# Fitting a nanobody to a Rhizophagus HMG box protein

How can a binder satisfy polar loops and greasy side chains within one small patch? This site, on a high mobility group box domain-containing protein from Rhizophagus, places asparagines, an aspartate and exposed backbone beside proline, valine, leucine and isoleucine. Polar groups need hydrogen-bond partners when they leave water, while nonpolar groups need a matching shape.

All structures and binding effects here are predictions, and none has been measured.

Target sequence: MMNFQPGTDEEIVVNSTYNFNLDIEILLNTSFTPRRARHIQRLHLAYHPRPPNPFILYRKDKAVGPEFVGLKTSELSRRIADMWRNESAEVKDLFHALARMAKRRYWNTYNYH

Starting nanobody: EVQLVESGGGLVQAGGSLRLFCAASGFIDSGGTAAWLRQAPGKRREWVALINYQGRPTYADSVKDRFTISRDNAKNTVSLQMNSLKPEDTAIYFCARIFSVDDVLWGQGTQVTVSS

A model of the two together, with the target as the first chain:
Amino acid sequence: MMNFQPGTDEEIVVNSTYNFNLDIEILLNTSFTPRRARHIQRLHLAYHPRPPNPFILYRKDKAVGPEFVGLKTSELSRRIADMWRNESAEVKDLFHALARMAKRRYWNTYNYH
Amino acid sequence: EVQLVESGGGLVQAGGSLRLFCAASGFIDSGGTAAWLRQAPGKRREWVALINYQGRPTYADSVKDRFTISRDNAKNTVSLQMNSLKPEDTAIYFCARIFSVDDVLWGQGTQVTVSS
Repeated sequence: MMNFQPGTDEEIVVNSTYNFNLDIEILLNTSFTPRRARHIQRLHLAYHPRPPNPFILYRKDKAVGPEFVGLKTSELSRRIADMWRNESAEVKDLFHALARMAKRRYWNTYNYH
Repeated sequence: EVQLVESGGGLVQAGGSLRLFCAASGFIDSGGTAAWLRQAPGKRREWVALINYQGRPTYADSVKDRFTISRDNAKNTVSLQMNSLKPEDTAIYFCARIFSVDDVLWGQGTQVTVSS
């Protein structure tokens, strides 16, 4: 069982000097696109979207920043993956904390009842 | 249907200043990156200035030190102060709110004309 330490994740986020392109609330929200939601409903699936991993959150934020705004999805993902591999431990810890927070929100939204 | 509405455009002499404003016609999330872009006749739309959610601005080289982007997240507005205007700054100026690669809200544009 993975141990989550609430407050510790929030402290990592509050104390970070990383300059977010997006509101953290946008990063932490999990949602279906309208097309994907209609597909799941049409197939009558009991499906929950997968909670995002730290790299996916990092990519979401970088994709709308000045380095990458306007780039095609495939080119953008490759370049951001290279950046992620070279990121500082502090930034990686931040996005791991955000991923844990997003996972807790996902669990509460879809598994509560 | 929420739209972004630009204002503050017009005709100005070279060397003059204008301030553009961008507001939403209804409720939108304030959490995205905001940008100003421009399109001169016969040219591609180019970005001019970008300001991220936390207020860090970035500028195209052609406008650096002359233009200043700012945002007010409480009022959900974005502005562009344009100083030392040149005839080559003549364009339709658009504001944008960018929430993901696939989720961008555009304004209709405002004309800026700089005469020599």

Numbering runs sequentially along each chain rather than by an antibody scheme. Replacements are always in the binder, whose three binding loops are CDR1, CDR2 and CDR3. Each candidate is built from and compared with the reference, the best design so far.

## D29S+T33A+Q54N

Problem: What follows from shortening two side chains in CDR1 and one in CDR2?

Solution: A large predicted loss. S29 removes a negative charge near target D23, but A33 cannot make threonine's hydrogen bonds to the backbone of target N21 and V64. The shorter N54 loses hold of target N19 and F20. These losses probably outweigh any relief from repulsion.

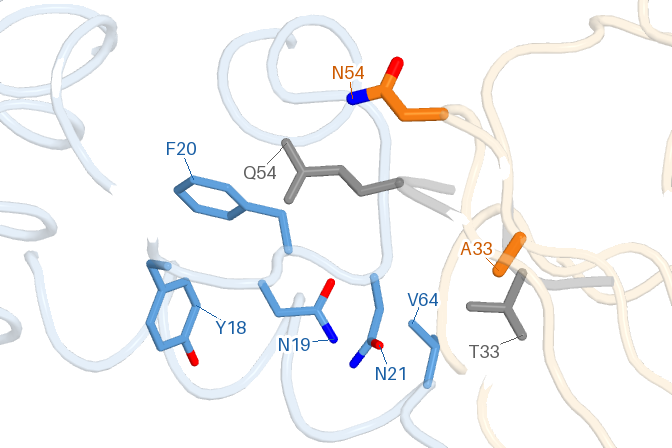
T33A and Q54N near target N19, F20, N21 and V64, with old side chains gray, new ones orange and target residues blue. Dashes in these pictures mark polar contacts in a single prediction; the text goes by what most predictions agree on, which may be fewer bonds.

## D29I+N52Q+Q54I

Problem: How do two isoleucines and a longer CDR2 amide fare?

Solution: The modelled interaction gets much weaker, and no reliable pose emerges. In the reference, binder N52 hydrogen-bonds to target N19, N21 and the backbone of F20. An extra methylene could misalign that network, and I54 lacks the amide that bonds to target N19.

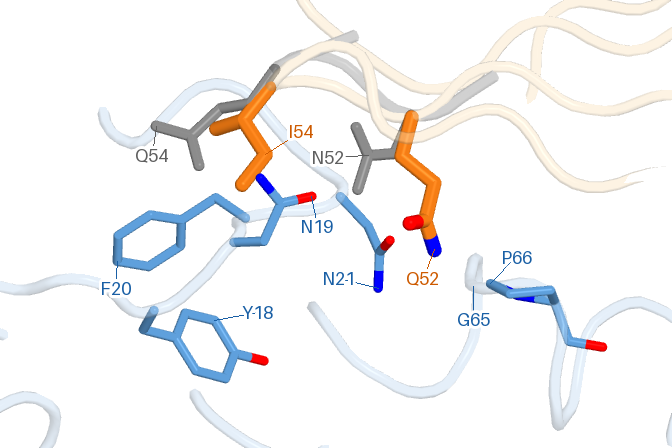
N52Q and Q54I laid onto the reference pose, near target N19, F20 and N21.

## Y53F+T58Y+F99Y

Problem: What if CDR2 loses a ring hydroxyl and gains a tyrosine, while a CDR3 ring gains a hydroxyl?

Solution: This candidate is predicted to bind better and becomes the reference. F53 gives up a hydrogen bond to target D23 but still lies against target L22 and D23, with its backbone bonded to target N21. Y58 and Y99 keep their predecessors' partners, target P66 and I26. Aromatic rings often stack well on proline, so Y58 may contribute, although no replacement is isolated here.

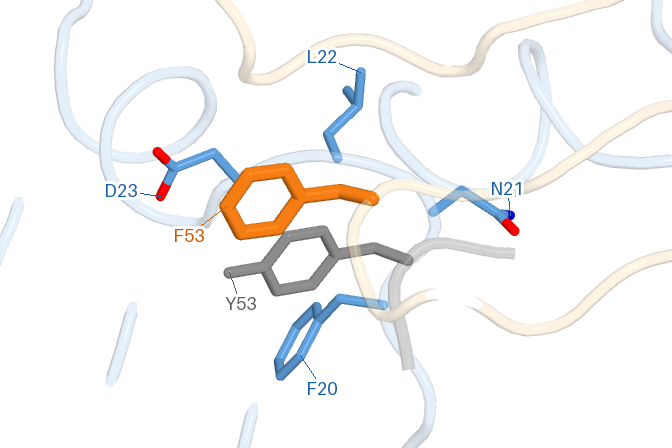
Y53F beside target N21, L22 and D23.

## N52M+F53Y+S100P

Problem: How does the site respond to methionine and tyrosine in CDR2, with proline in CDR3?

Solution: The combination is predicted to weaken binding. M52 touches target N21 and P66 but makes none of asparagine's hydrogen bonds. The pose shifts, and binder T33 and Q54 each lose a bond to the target backbone. New packing by P100 against target L22, K60 and V64 apparently cannot compensate.

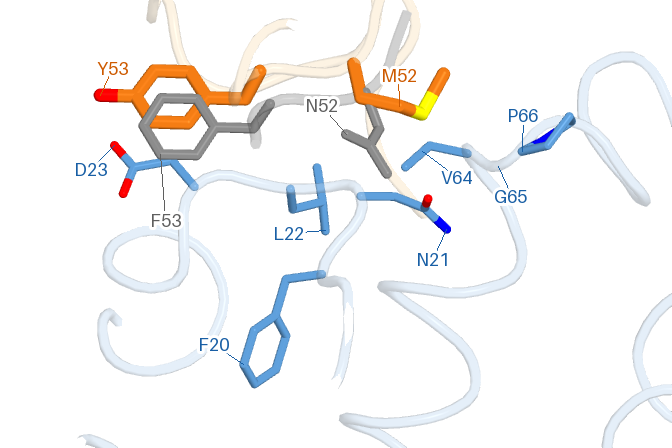
N52M and F53Y near target N21, D23 and P66.

## G31L+T33F+R56L

Problem: What do three hydrophobic replacements across CDR1 and CDR2 do?

Solution: Predicted binding falls sharply, with no dependable pose. Binder T33 normally bridges the backbone of target N21 and V64, a space that may be too tight for phenylalanine. The leucines could also disturb the backbone bond from G31 to target D23 and the contact of R56 with target N19.

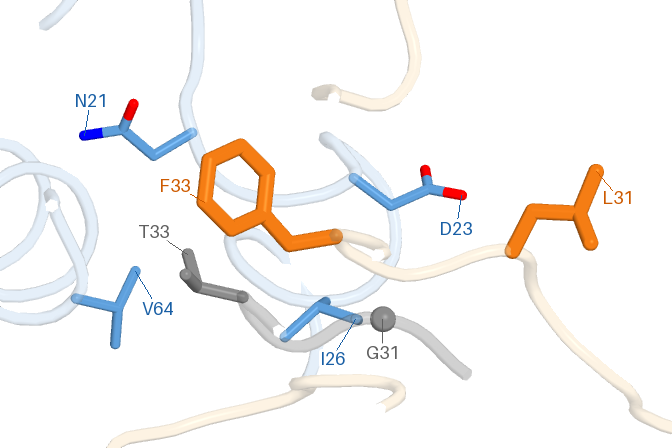
T33F and G31L near target N21, D23 and V64.

## D29L+G31Y+L50N

Problem: Suppose CDR1 becomes greasier and CDR2 more polar: which way does binding move?

Solution: The candidate is predicted to bind far worse and cannot be placed confidently. Binder L50 covers target P66 and V69, whose side chains offer asparagine no hydrogen bonds. That mismatch is one plausible cause, and tyrosine in place of flexible G31 is another.

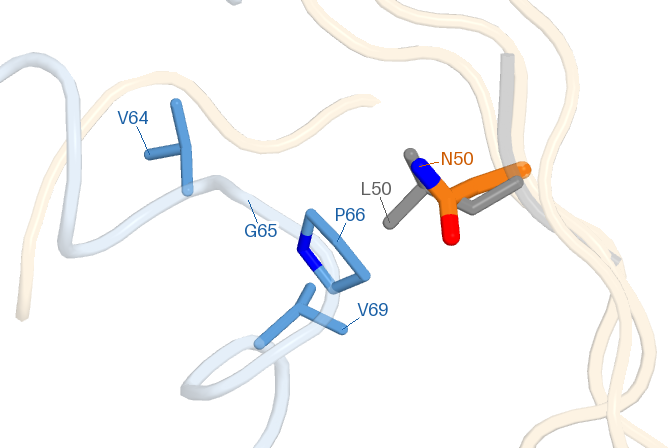
L50N laid onto the reference pose, near target P66 and V69.

## F53Y+Q54F+D103H

Problem: What comes of adjacent aromatic rings in CDR2 and a histidine in CDR3?

Solution: The modelled interaction becomes much weaker. F54 lies against target F20, L22 and D23, abandoning glutamine's hydrogen bonds. Binder positions 31, 33 and 53 each lose a bond to the target backbone, suggesting that the new ring unsettles its neighbours. Position 103 has no stable contact before or after.

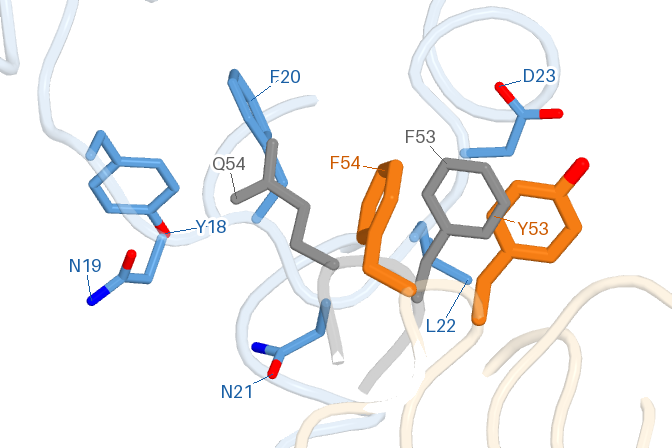
Q54F and F53Y along target Y18 to D23.

## F53T+R56Y+Y99E

Problem: What happens when rings leave positions 53 and 99 and one appears at 56?

Solution: A large loss is predicted, without a trustworthy pose. Threonine offers target L22 and D23 less surface than F53 does, and glutamate puts a charge where Y99 meets nonpolar target I26. Either could hurt, as could replacing R56 beside target N19.

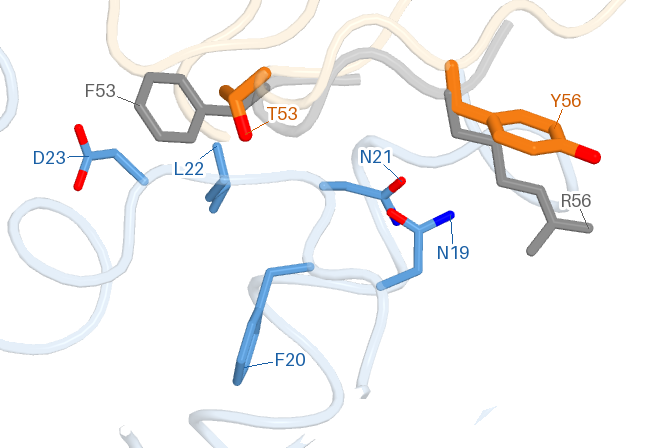
F53T and R56Y near target N19, L22 and D23.

## D29S+F53Y+Q54N

Problem: How do D29S and Q54N behave alongside F53Y, with T33 left in place?

Solution: Predicted binding is about the same, so the reference stays. Y53 preserves phenylalanine's contacts, N54 only grazes target Y18 to F20, and binder Y58 gains a hydrogen bond to target N19. Since S29 and N54 are tolerated here, T33A is the likeliest cause of the first candidate's loss, though the backgrounds differ.

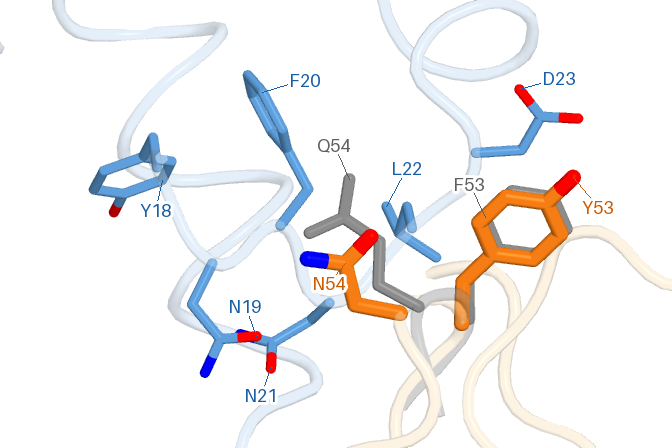
F53Y and Q54N along target Y18 to D23.

## L50H+F53I+I98Y

Problem: What results from adding rings at 50 and 98 while removing the one at 53?

Solution: These replacements are predicted to weaken binding greatly, leaving the pose uncertain. Binder L50 and CDR3's I98 together cover target V64, P66 and V69. Stiffer, more polar side chains may fit that patch poorly, and I53 lacks a flat face for target L22 and D23.

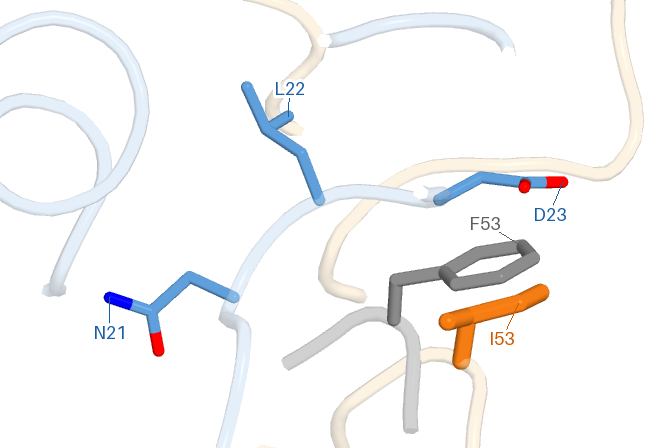
F53I beside target N21, L22 and D23.

## D29R+T33I+L105R

Problem: How do arginines in CDR1 and CDR3 combine with isoleucine at 33?

Solution: They give a predicted gain, and all three enter the reference. R29 removes the like-charge pairing with target D23 and rests against target I26. I33 gives up threonine's hydrogen bonds and packs against target N21 and V64, so filling this space may matter more than bonding across it. R105 makes no lasting contact. Elsewhere, binder Y58 bonds to target N19, while Q54 releases target F20.

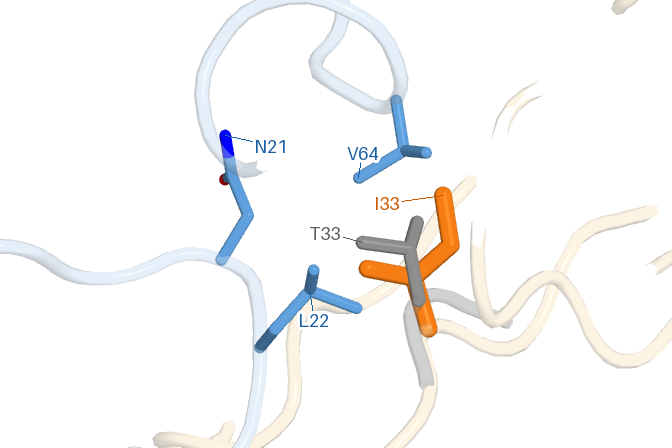
T33I near target N21, L22 and V64.

## L50M+F53K+Y99W

Problem: What is the effect of two flexible side chains in CDR2 and a larger ring in CDR3?

Solution: Binding is predicted to be far worse. M50 retains target P66 and V69, and W99 reaches target I26. K53 keeps its backbone bond but no longer covers target L22, while binder N52 loses its bond to target N21 and R29 leaves target I26. A loosened CDR2 is a reasonable explanation.

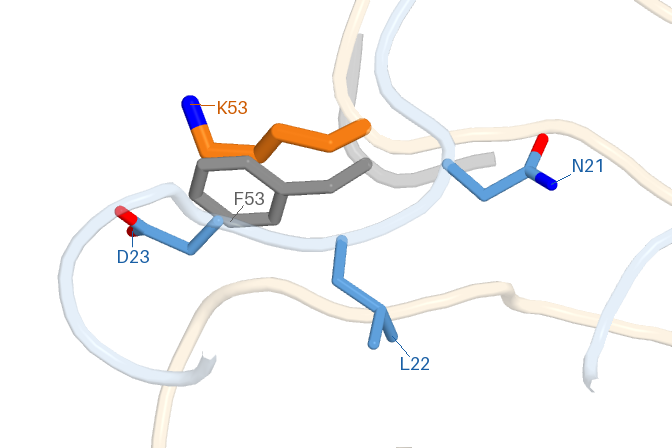
F53K beside target N21, L22 and D23.

## G31R+I33V+Y99F

Problem: What if CDR1's G31 becomes arginine while positions 33 and 99 are trimmed?

Solution: The modelled interaction is essentially unchanged, and the reference stands. R31 keeps the backbone bond to target D23, so glycine is not essential there. V33 meets target N21 and V64 as isoleucine does, and F99 sits against target I26.

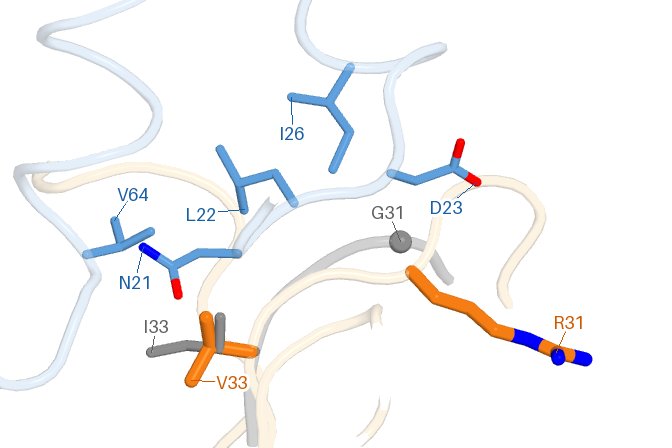
I33V and G31R near target N21, D23 and V64.

## G32T+R56K+Y99G

Problem: CDR1 loses a glycine, CDR3 gains one and CDR2 swaps basic residues; what follows?

Solution: A steep predicted loss, with no well-defined pose. The original residues only brush the target, G32 and Y99 around target L22 and I26, and R56 at target N19. Contacts therefore explain little, though the glycine exchanges may alter loop shape.

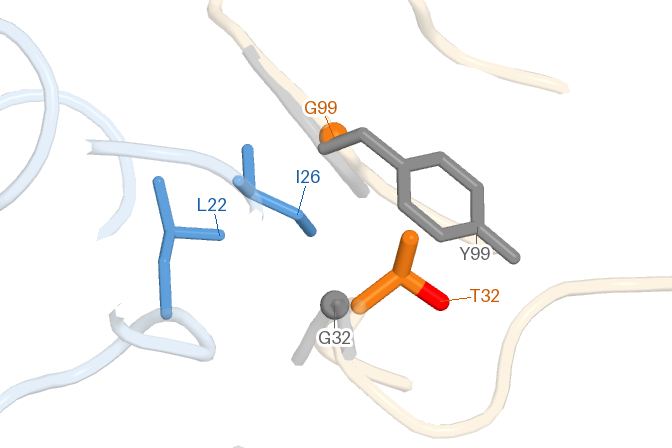
Y99G and G32T near target L22 and I26.

## G31Y+F53L+R56S

Problem: How does a tyrosine in CDR1 fare with two smaller CDR2 side chains?

Solution: This candidate is predicted to bind much worse, and its placement is unreliable. Leucine keeps position 53 hydrophobic but may not reproduce the ring's fit against target L22 and D23. Y31 and S56 could also share responsibility.

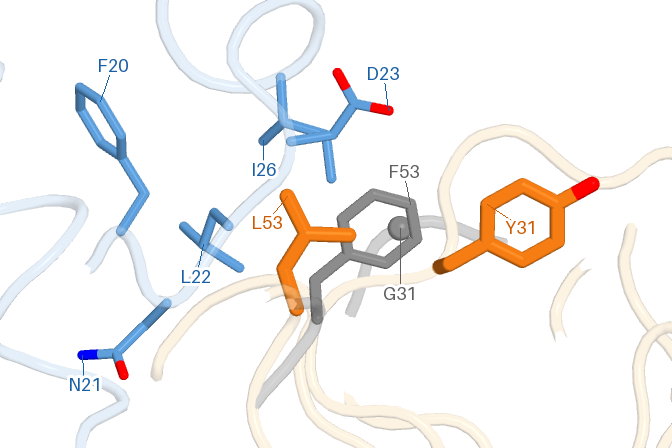
F53L and G31Y near target L22, D23 and I26.

## F53Q+Y58V+Y99G

Problem: What happens when three aromatic residues across CDR2 and CDR3 become smaller ones?

Solution: The modelled interaction gets far weaker, and no convincing pose remains. In the reference, F53 covers target L22 and D23, while Y58 both touches target P66 and bonds to target N19. Valine cannot do both jobs, and the combined loss of ring surface probably matters.

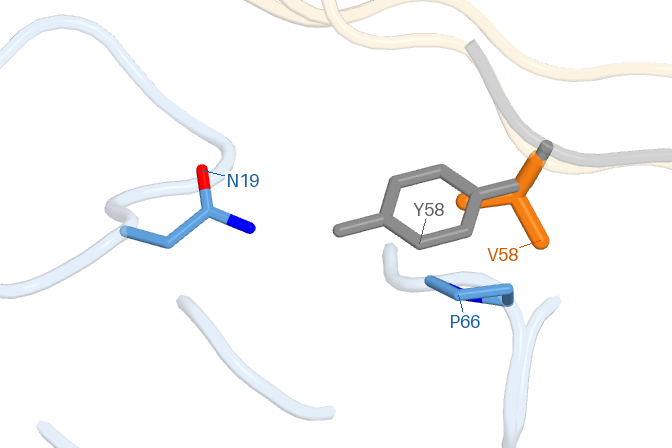
Y58V laid onto the reference pose, near target N19 and P66.

## I28V+I33V+R105L

Problem: What comes of trimming two CDR1 isoleucines and restoring leucine at 105?

Solution: The set is predicted to strengthen binding and is carried forward. V33 keeps target N21 and V64, while positions 28 and 105 still lack steady contacts. Binder L50 gains target G65, but R29 and V101 lose target I26 and A63, respectively. These changes do not clearly explain the gain, and I33V also appears in an earlier neutral candidate.

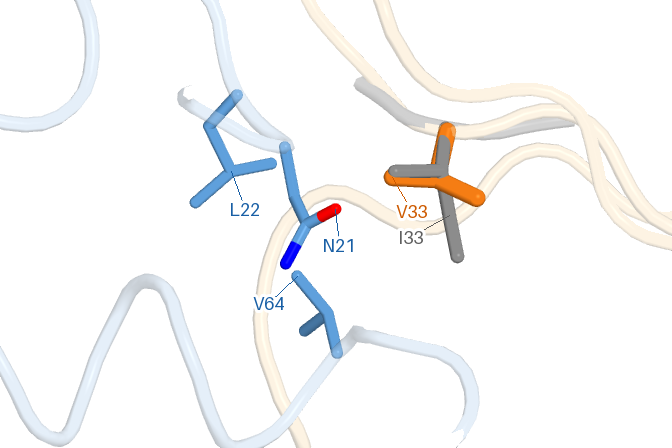
I33V near target N21, L22 and V64.

## L50D+F53R+Y99A

Problem: How does the site receive opposite charges in CDR2 and an alanine in CDR3?

Solution: The prediction is a large loss, with no credible pose. D50 would bring a carboxylate against target G65, P66 and V69, where shedding water is probably costly. R53 and A99 also remove the rings near target L22 and I26.

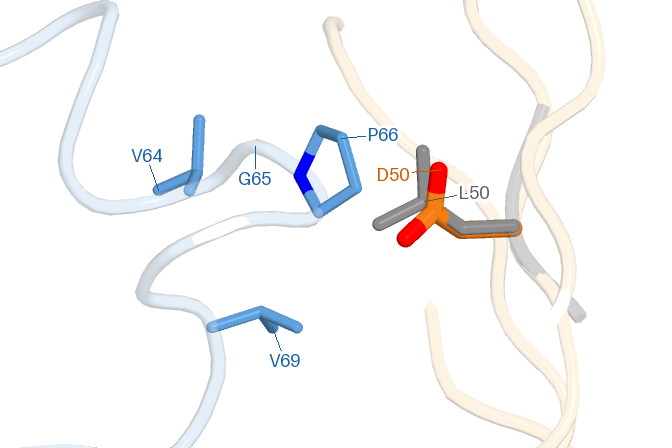
L50D laid onto the reference pose, near target G65, P66 and V69.

## G31L+L50K+F53M

Problem: What does leucine in CDR1 do together with lysine and methionine in CDR2?

Solution: Modelled binding is much weaker, so the reference is retained. The pose shifts, and L31 lacks the backbone bond to target D23. M53 leaves target D23 and reaches target I26. K50 leaves target G65 and V69 and bonds to target N21, while binder N52 loses its bonds to target N19 and N21. The lysine may be competing with that network.

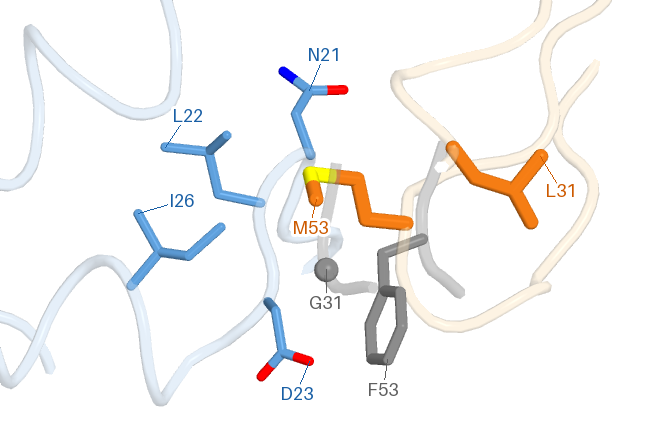
F53M and G31L near target N21, L22, D23 and I26.

## The resulting nanobody

The best design comes from the I28V+I33V+R105L candidate. Relative to the start it carries I28V+D29R+T33V+Y53F+T58Y+F99Y, and it is predicted to bind far better, with a confidently modelled interface.

Final sequence: EVQLVESGGGLVQAGGSLRLFCAASGFVRSGGVAAWLRQAPGKRREWVALINFQGRPYYADSVKDRFTISRDNAKNTVSLQMNSLKPEDTAIYFCARIYSVDDVLWGQGTQVTVSS

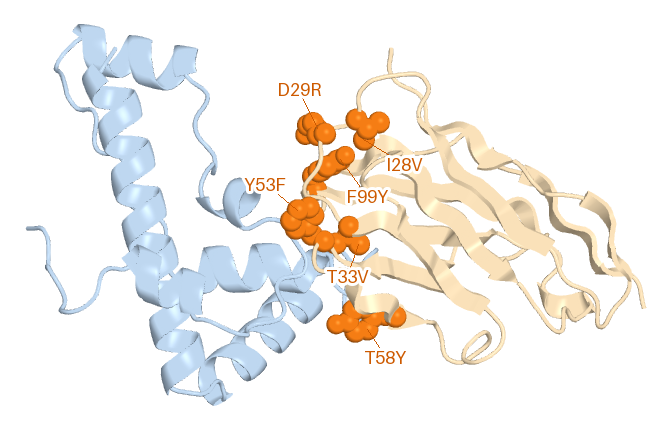
The final complex, with the target pale blue, the binder pale orange and side chains that differ from the start as orange spheres.

## What this target wants from a binder

Along the target loop from Y18 to D23, the predictions favor well-aligned hydrogen bonds. Binder N52 supplies a short amide to target N19, F20 and N21, while the backbones of binder positions 31 and 53 pair with target D23 and N21. Position 53 does best with phenylalanine or tyrosine, and position 54 with glutamine or asparagine.

Over target V64 to V69, they favor nonpolar cover from binder L50, I98 and framework W47. Two binder positions link the regions: a compact, beta-branched residue at 33, preferably valine or isoleucine, and tyrosine at 58. The better designs also keep phenylalanine or tyrosine at 99 and drop the negative charge at 29, near target D23.

The predictions argue against replacing binder L50, N52, R56 or I98, removing the ring at 53 or 99, using alanine or phenylalanine at 33, and putting bulky hydrophobic residues at 31 or 54. Because replacements come in groups, each preference is an inference from combinations. Overall, the predictions favor close nonpolar packing that leaves the central hydrogen bonds in place.